# Side-chain replacements in a nanobody against ribonuclease VapC

The target was ribonuclease VapC from Chloroflexota: MKSLLDTDTCVFWLRGSASVRNHLEAVDLESVAVSVVTLAELRYGADCSTCPEDNHQAIDNFVNGITILDTDSEVARSFGEIKARLRKEGKLIEDFDLLIAATAQVHNLCLVTNNVKHFNRIDDLRLENWVTK

The starting nanobody, numbered sequentially along its chain, was: QVQLVESGGGLVQAGGSLRLSCAASGSISGINTYGWYRQAPGKERELVAAISSRNGNTYYADSVKGRFTISRDNAKNTVYLQMNSLKPEDTAVYYCAAMGFLDEVPYWGQGTQVTVSS

A model of the two together, with the target as the first chain:
Amino acid sequence: MKSLLDTDTCVFWLRGSASVRNHLEAVDLESVAVSVVTLAELRYGADCSTCPEDNHQAIDNFVNGITILDTDSEVARSFGEIKARLRKEGKLIEDFDLLIAATAQVHNLCLVTNNVKHFNRIDDLRLENWVTK
Amino acid sequence: QVQLVESGGGLVQAGGSLRLSCAASGSISGINTYGWYRQAPGKERELVAAISSRNGNTYYADSVKGRFTISRDNAKNTVYLQMNSLKPEDTAVYYCAAMGFLDEVPYWGQGTQVTVSS
Repeated sequence: MKSLLDTDTCVFWLRGSASVRNHLEAVDLESVAVSVVTLAELRYGADCSTCPEDNHQAIDNFVNGITILDTDSEVARSFGEIKARLRKEGKLIEDFDLLIAATAQVHNLCLVTNNVKHFNRIDDLRLENWVTK
Repeated sequence: QVQLVESGGGLVQAGGSLRLSCAASGSISGINTYGWYRQAPGKERELVAAISSRNGNTYYADSVKGRFTISRDNAKNTVYLQMNSLKPEDTAVYYCAAMGFLDEVPYWGQGTQVTVSS
């Protein structure tokens, strides 16, 4: 399977989005992954929040049963290729998004994001948006 | 849908005490913290105190530490703010808030005025 959830999609789910929850309930959790980069962003957000322990617990509950994909040597190679091409085209996006996109490409996953226009700049990246519908 | 109704505000002399109450009704997935915010005239709304709905852990702004206590009665689904040693700078409209992931506030109360005279 499979789907890679970006950080926005995770935040929508954690805030109670019915549309994201309905999509997640329609698939096996074994087919869903998050990048370690997304997890890092969520953990940083929790540590900036008023009650970090509550937010860390929510993150723990959310990722229970979901695969967490590391930034390994293959992801680093893909990141460099994507970034160099986007730089030549004048279409750069920020590095954390590039690492998430590279993770999706290396693992042949569909990237689930509410920021479709942002990620559409990357050729051969399959995208879905679970926030609408 | 969550409804939040504050009570307990009023006029008090400096050094005095007030207890604010916030009755919460309804049910909402994604709410994990209740908070009290305040807004003085011409200022931004600021978080004063918060309490976790899961484990009861608390947060206090530095300006109120040692003077204010937040608590919750689970049976009544009511959050309290005990305000002691009140100062004129505590004068504000106090709002109850239901807080979601990463301090999102989808639900606010209507506010209750606290006025501290010298």

All structures and outcomes here were computed rather than measured, so real binding may differ.

## Y59A + D103S

Predicted binding was much weaker with Y59A + D103S. Both original residues had gripped a target loop: Y59 in CDR2 lay against the target's T50, while D103 in CDR3 touched S49 and hydrogen-bonded to T50, including its backbone. The mutant could not be placed reliably. Shortening both side chains probably loosened that grip, though their effects could not be separated.

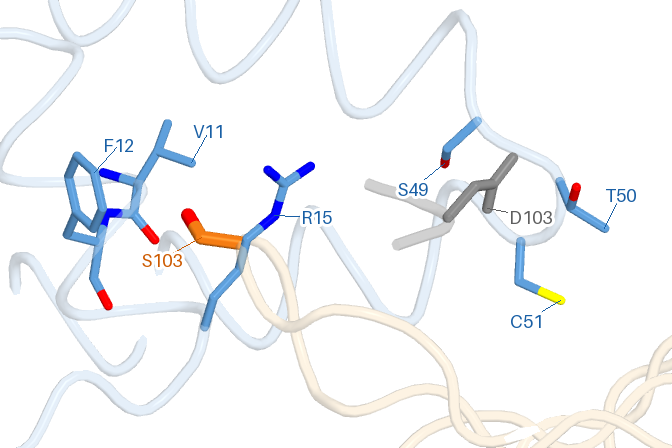
D103S overlaid on the earlier pose near target S49 and T50, with the old side chain gray, the new one orange and target residues blue. These views use one predicted model apiece and draw its polar contacts as dashes; the discussion ignores those that don't recur across predictions.

## T33N + F101L

The calculation strongly disfavored T33N + F101L. In CDR1, T33 had only grazed the target's C51 and D54. In CDR3, F101 had nestled among the target's helical residues V11, L14, R15, L42, N55, A58 and I59, with its backbone hydrogen-bonded to R15. No dependable pose emerged. Leucine may have filled this largely hydrophobic pocket less well than a flat ring, but N33 could also have contributed.

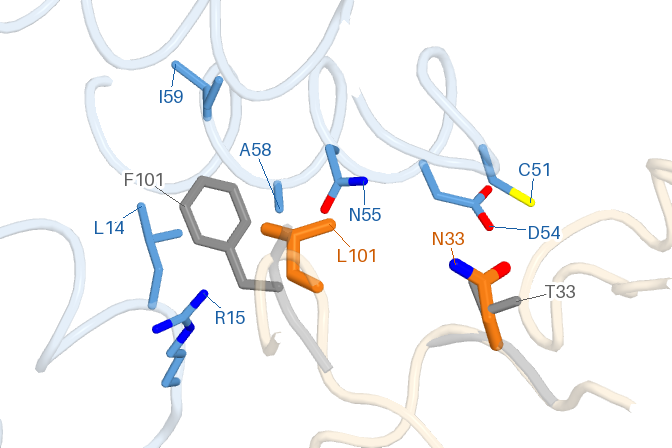
T33N + F101L laid onto the earlier pose, near target L14, R15, C51, D54 and I59.

## Y59L + G100T

Y59L + G100T underperformed badly in silico, leaving the binding position uncertain. Leucine replaced the ring that had rested on the target's T50. G100 in CDR3 had made no lasting target contact, but glycine permits backbone shapes that branched threonine resists. Either a poorer fit or a distorted loop could have been responsible.

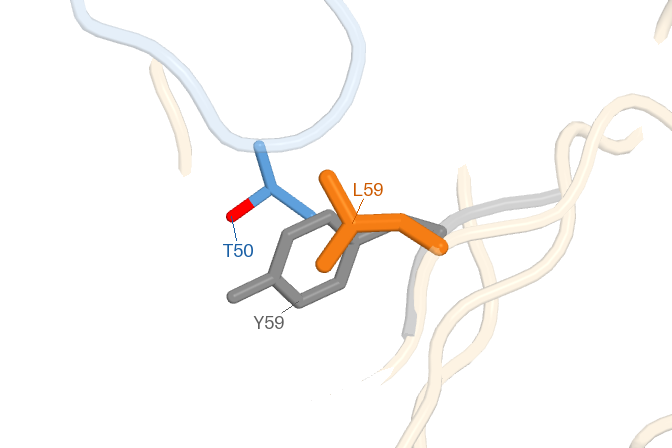
Y59L beside target T50.

## S52A + E104M

S52A + E104M was predicted to bind far worse. S52 in CDR2 had hydrogen-bonded to the target's D54, and E104 in CDR3 had formed a salt bridge with the target's R15. Alanine lacks the hydroxyl and methionine lacks the charge, which may explain why the model found no convincing complex.

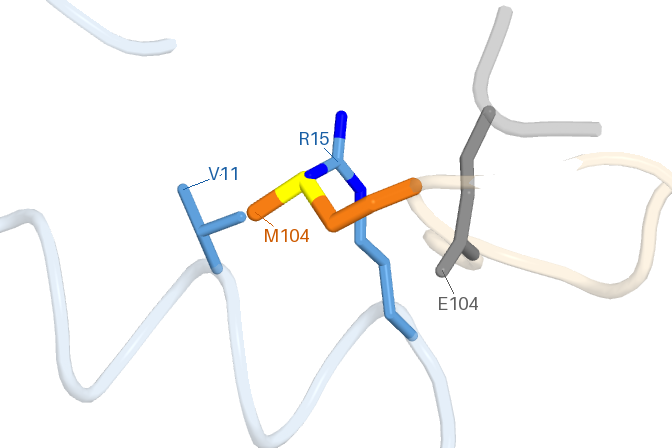
E104M overlaid on the earlier pose, near target V11 and R15.

## N32D + S52A

Predicted binding was reduced by N32D + S52A, and again no trustworthy pose was found. N32 in CDR1 had brushed the target's D54 and N55. The mutant would have brought a negative charge near the acidic D54 while removing the serine hydroxyl that bonded to it, both plausible liabilities.

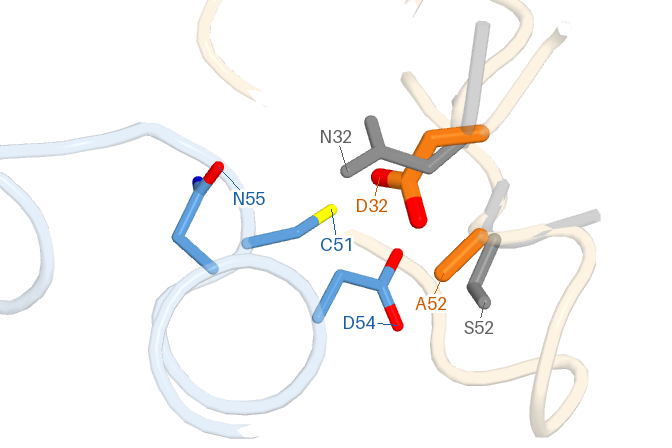
N32D + S52A on the earlier pose, with target C51, D54 and N55.

## A50Q

On its own, A50Q made predicted binding much weaker. The binder's A50, in CDR2, had only lightly touched the target's T50, yet the mutant had no reliable placement. Glutamine probably needed more room than was available: a faint contact need not mean spare space.

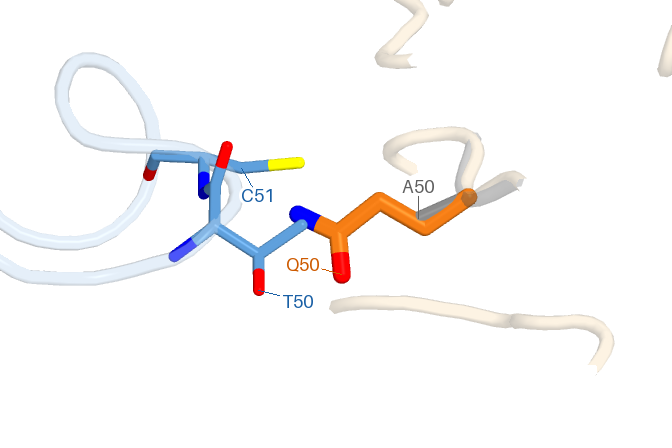
A50Q superimposed on the earlier pose, beside target T50 and C51.

## S29A + F101L

S29A + F101L was heavily disfavored by the calculation, which could not settle on a complex. S29 in CDR1 had merely skimmed the target's G16 and R21, whereas F101 had filled the helical pocket. F101L had now fared poorly with different partners, making the lost ring the likelier cause, although it was never tested alone.

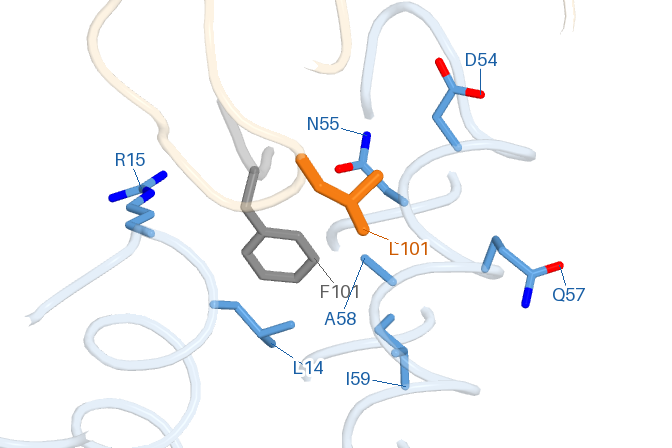
F101L laid onto the earlier pose, among target L14, R15, N55, A58 and I59.

## T33Y

With T33Y, the nanobody was predicted to bind much worse. Threonine had sat at the edge of contact with the target's C51 and D54, and the tyrosine mutant gave no credible pose. The bulky ring likely crowded this stretch of the target.

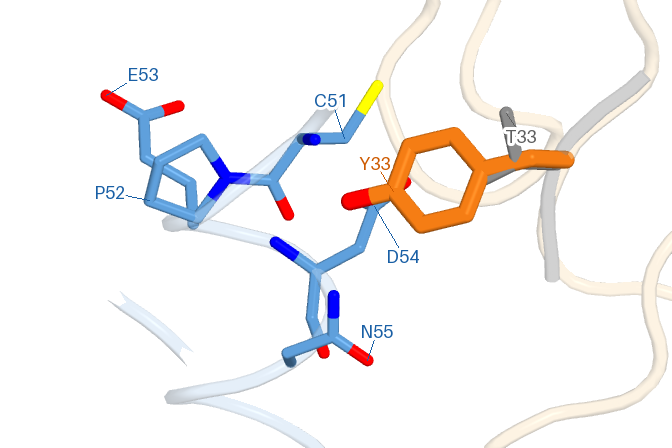
T33Y overlaid on the earlier pose, near target residues C51 through N55.

## G30A + F101S

Predicted binding fell sharply with G30A + F101S, and the pose became unreliable. G30 in CDR1 had made only glancing contact with the target's L14. A small, polar serine at 101 would have left the hydrophobic pocket mostly empty, the more obvious suspect of the pair.

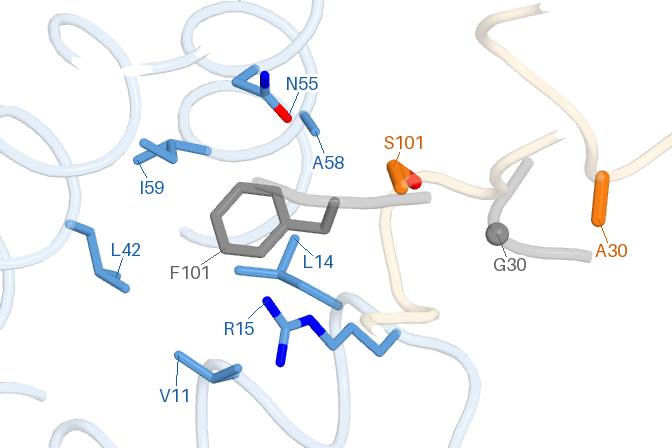
G30A + F101S on the earlier pose, with target V11, L14, R15, L42 and I59.

## R54N + L102Y

R54N + L102Y outperformed the starting design in silico and became the incumbent. In CDR2, R54 had scarcely reached the target's N61, whereas the new N54 lay against the target's D54 and hydrogen-bonded to it.

In CDR3, L102 had touched the target's G45, A46 and N55, with a backbone hydrogen bond to N55. Tyrosine kept these contacts, extended to V11 and L42, and added hydrogen bonds to L42's backbone and, through its own backbone, to R15. Neighboring F101 lost its contact with L42. A ring tipped with a hydroxyl seemed to suit a nonpolar patch with an accessible backbone partner, but either replacement could have driven the gain.

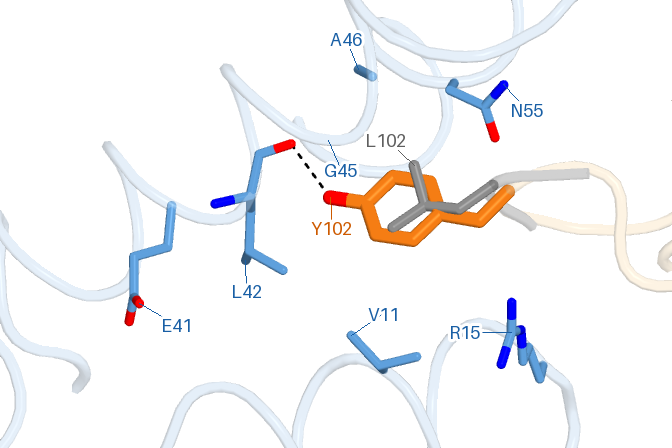
L102Y among target V11, R15, L42, G45, A46 and N55.

## T33S

Predicted binding was essentially unchanged by T33S, so it was not carried forward. In the incumbent, T33 rested against the target's C51. Serine, lacking the methyl group, only grazed it, while the binder's N32 gained a hydrogen bond to the target's N55. These shifts may have canceled, or both may have mattered little.

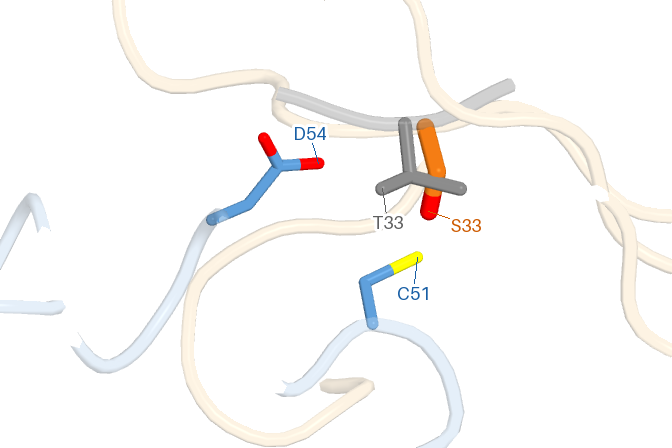
T33S beside target C51 and D54.

## G30L + T33A

The calculation favored G30L + T33A, and this mutant took over as the incumbent. G30 had no persistent contact in the previous incumbent, while leucine just reached the target's G16 and R21. Alanine at 33 traded threonine's firmer contact with the target's C51 for light touches on C51 and D54. Such faint contacts did not clearly explain the gain, though a small residue at 33 was evidently tolerated.

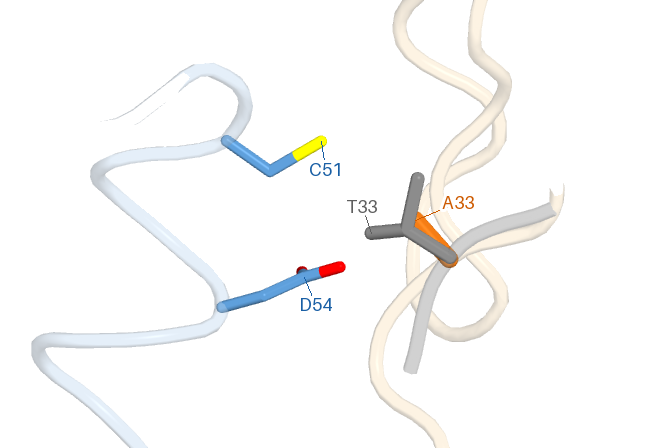
T33A next to target C51 and D54.

## N32R + Y102G

N32R + Y102G was predicted to bind far worse than the incumbent. N32 had lain against the target's D54 and hydrogen-bonded to its N55, but arginine touched A58 instead and formed no salt bridge with D54. Glycine at 102 kept the backbone bond to the target's N55 while giving up the ring's contacts, including the hydrogen bond to L42.

The binder's F101 also lost its packing against the target's V11, R15 and A58. This suggested that the adjacent rings supported each other, although R32 could have disturbed F101 too.

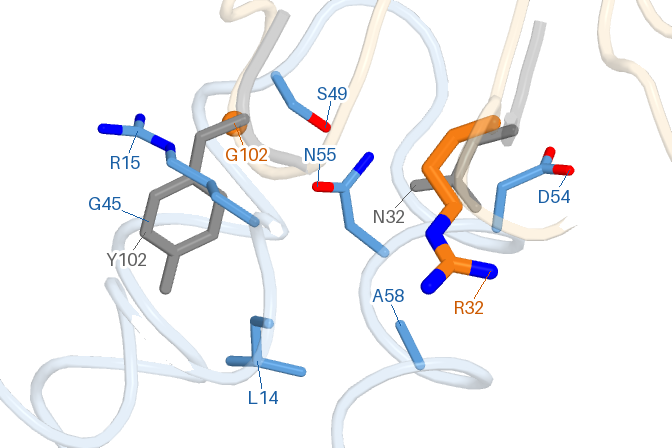
N32R + Y102G near target R15, G45, D54, N55 and A58.

## N32L

Predicted binding was improved by N32L alone, making it the new incumbent. Leucine gave up asparagine's hydrogen bond to the target's N55 but lay along D54, N55 and A58 on the target helix. Meanwhile, the binder's Y102 stopped packing against N55. Broader coverage by an uncharged, nonpolar side chain apparently outweighed those losses, since even polar target residues offer carbon surfaces to rest on.

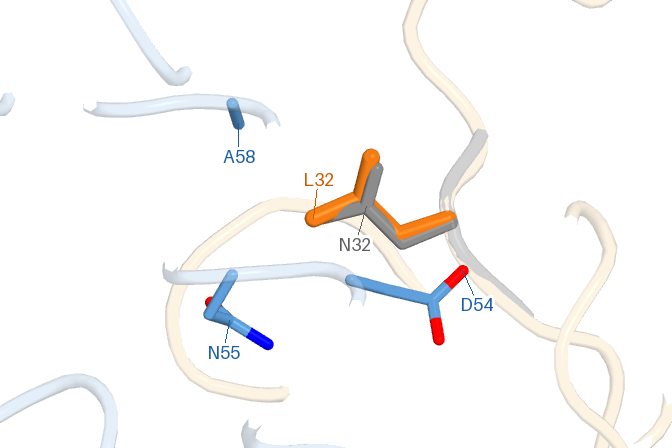
N32L alongside target D54, N55 and A58.

## E104Y

E104Y greatly underperformed the incumbent in silico. Glutamate had both leaned on the target's R15 and formed a salt bridge with it, and without it the model could not position the binder reliably. Tyrosine can stack against arginine, but this result and the earlier E104M mutant both pointed toward a need for negative charge.

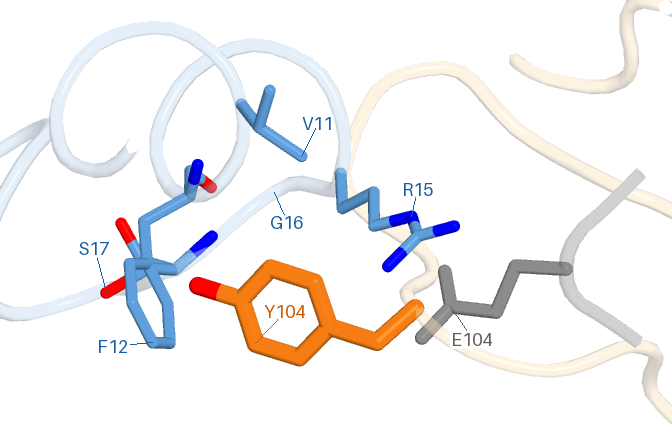
E104Y overlaid on the earlier pose, near target V11, F12, R15 and G16.

## F101Q + D103S

Predicted binding was far weaker for F101Q + D103S, which yielded no dependable complex. Polar glutamine replaced the ring seated among the target's V11, L14, N55, A58 and I59, and serine replaced the aspartate bonded to T50. Both anchors were probably compromised, in unknown proportions.

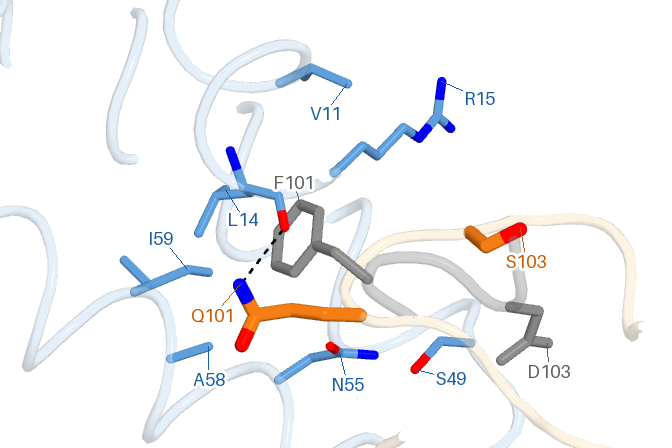
F101Q + D103S near target V11, L14, S49, N55, A58 and I59.

## What the predictions favor against VapC

The best design carried G30L + N32L + T33A + R54N + L102Y. It had a confidently modelled interface and was predicted to bind far better than the start.

Its sequence was: QVQLVESGGGLVQAGGSLRLSCAASGSISLILAYGWYRQAPGKERELVAAISSNNGNTYYADSVKGRFTISRDNAKNTVYLQMNSLKPEDTAVYYCAAMGFYDEVPYWGQGTQVTVSS

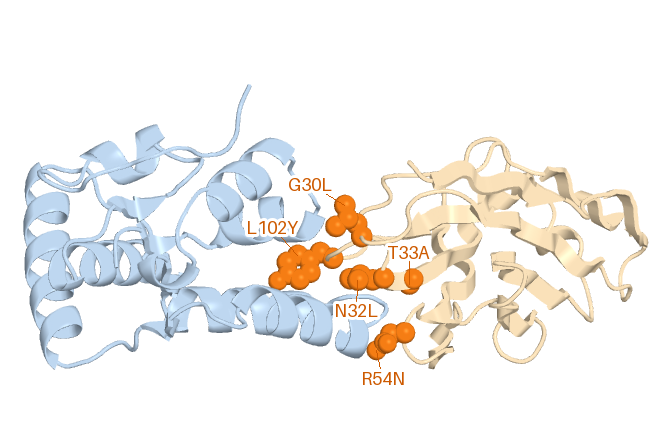
The final complex, with the target pale blue, the binder pale orange and side chains that differ from the start shown as orange spheres.

The predictions favored an aromatic core in CDR3: F101 in the pocket lined by the target's V11, L14, A58 and I59, and Y102 across G45 and A46, hydrogen-bonded to L42's backbone. Acidic binder residues followed, with D103 holding the target's T50 and E104 pairing with its R15.

Around this core, the modelled binder used nonpolar L32 along the target helix and L30 against the target's G16, while framework L47 and CDR2's Y59 rested on T50. Neutral polar CDR2 residues met the target's acids, with S52 bonding to D54, and the binder's N55 and N57 to E53. The binder's N54 arrived in a favored pair, but its bond to D54 was not evident in the final model.

The calculations argued against bulk at binder positions 33 and 50 and against losing the charge at 104. Mutants that removed the rings at 59, 101 or 102, shortened D103, dropped the S52 hydroxyl or put a charge at 32 were also disfavored, though each carried a second replacement, leaving those cautions less certain.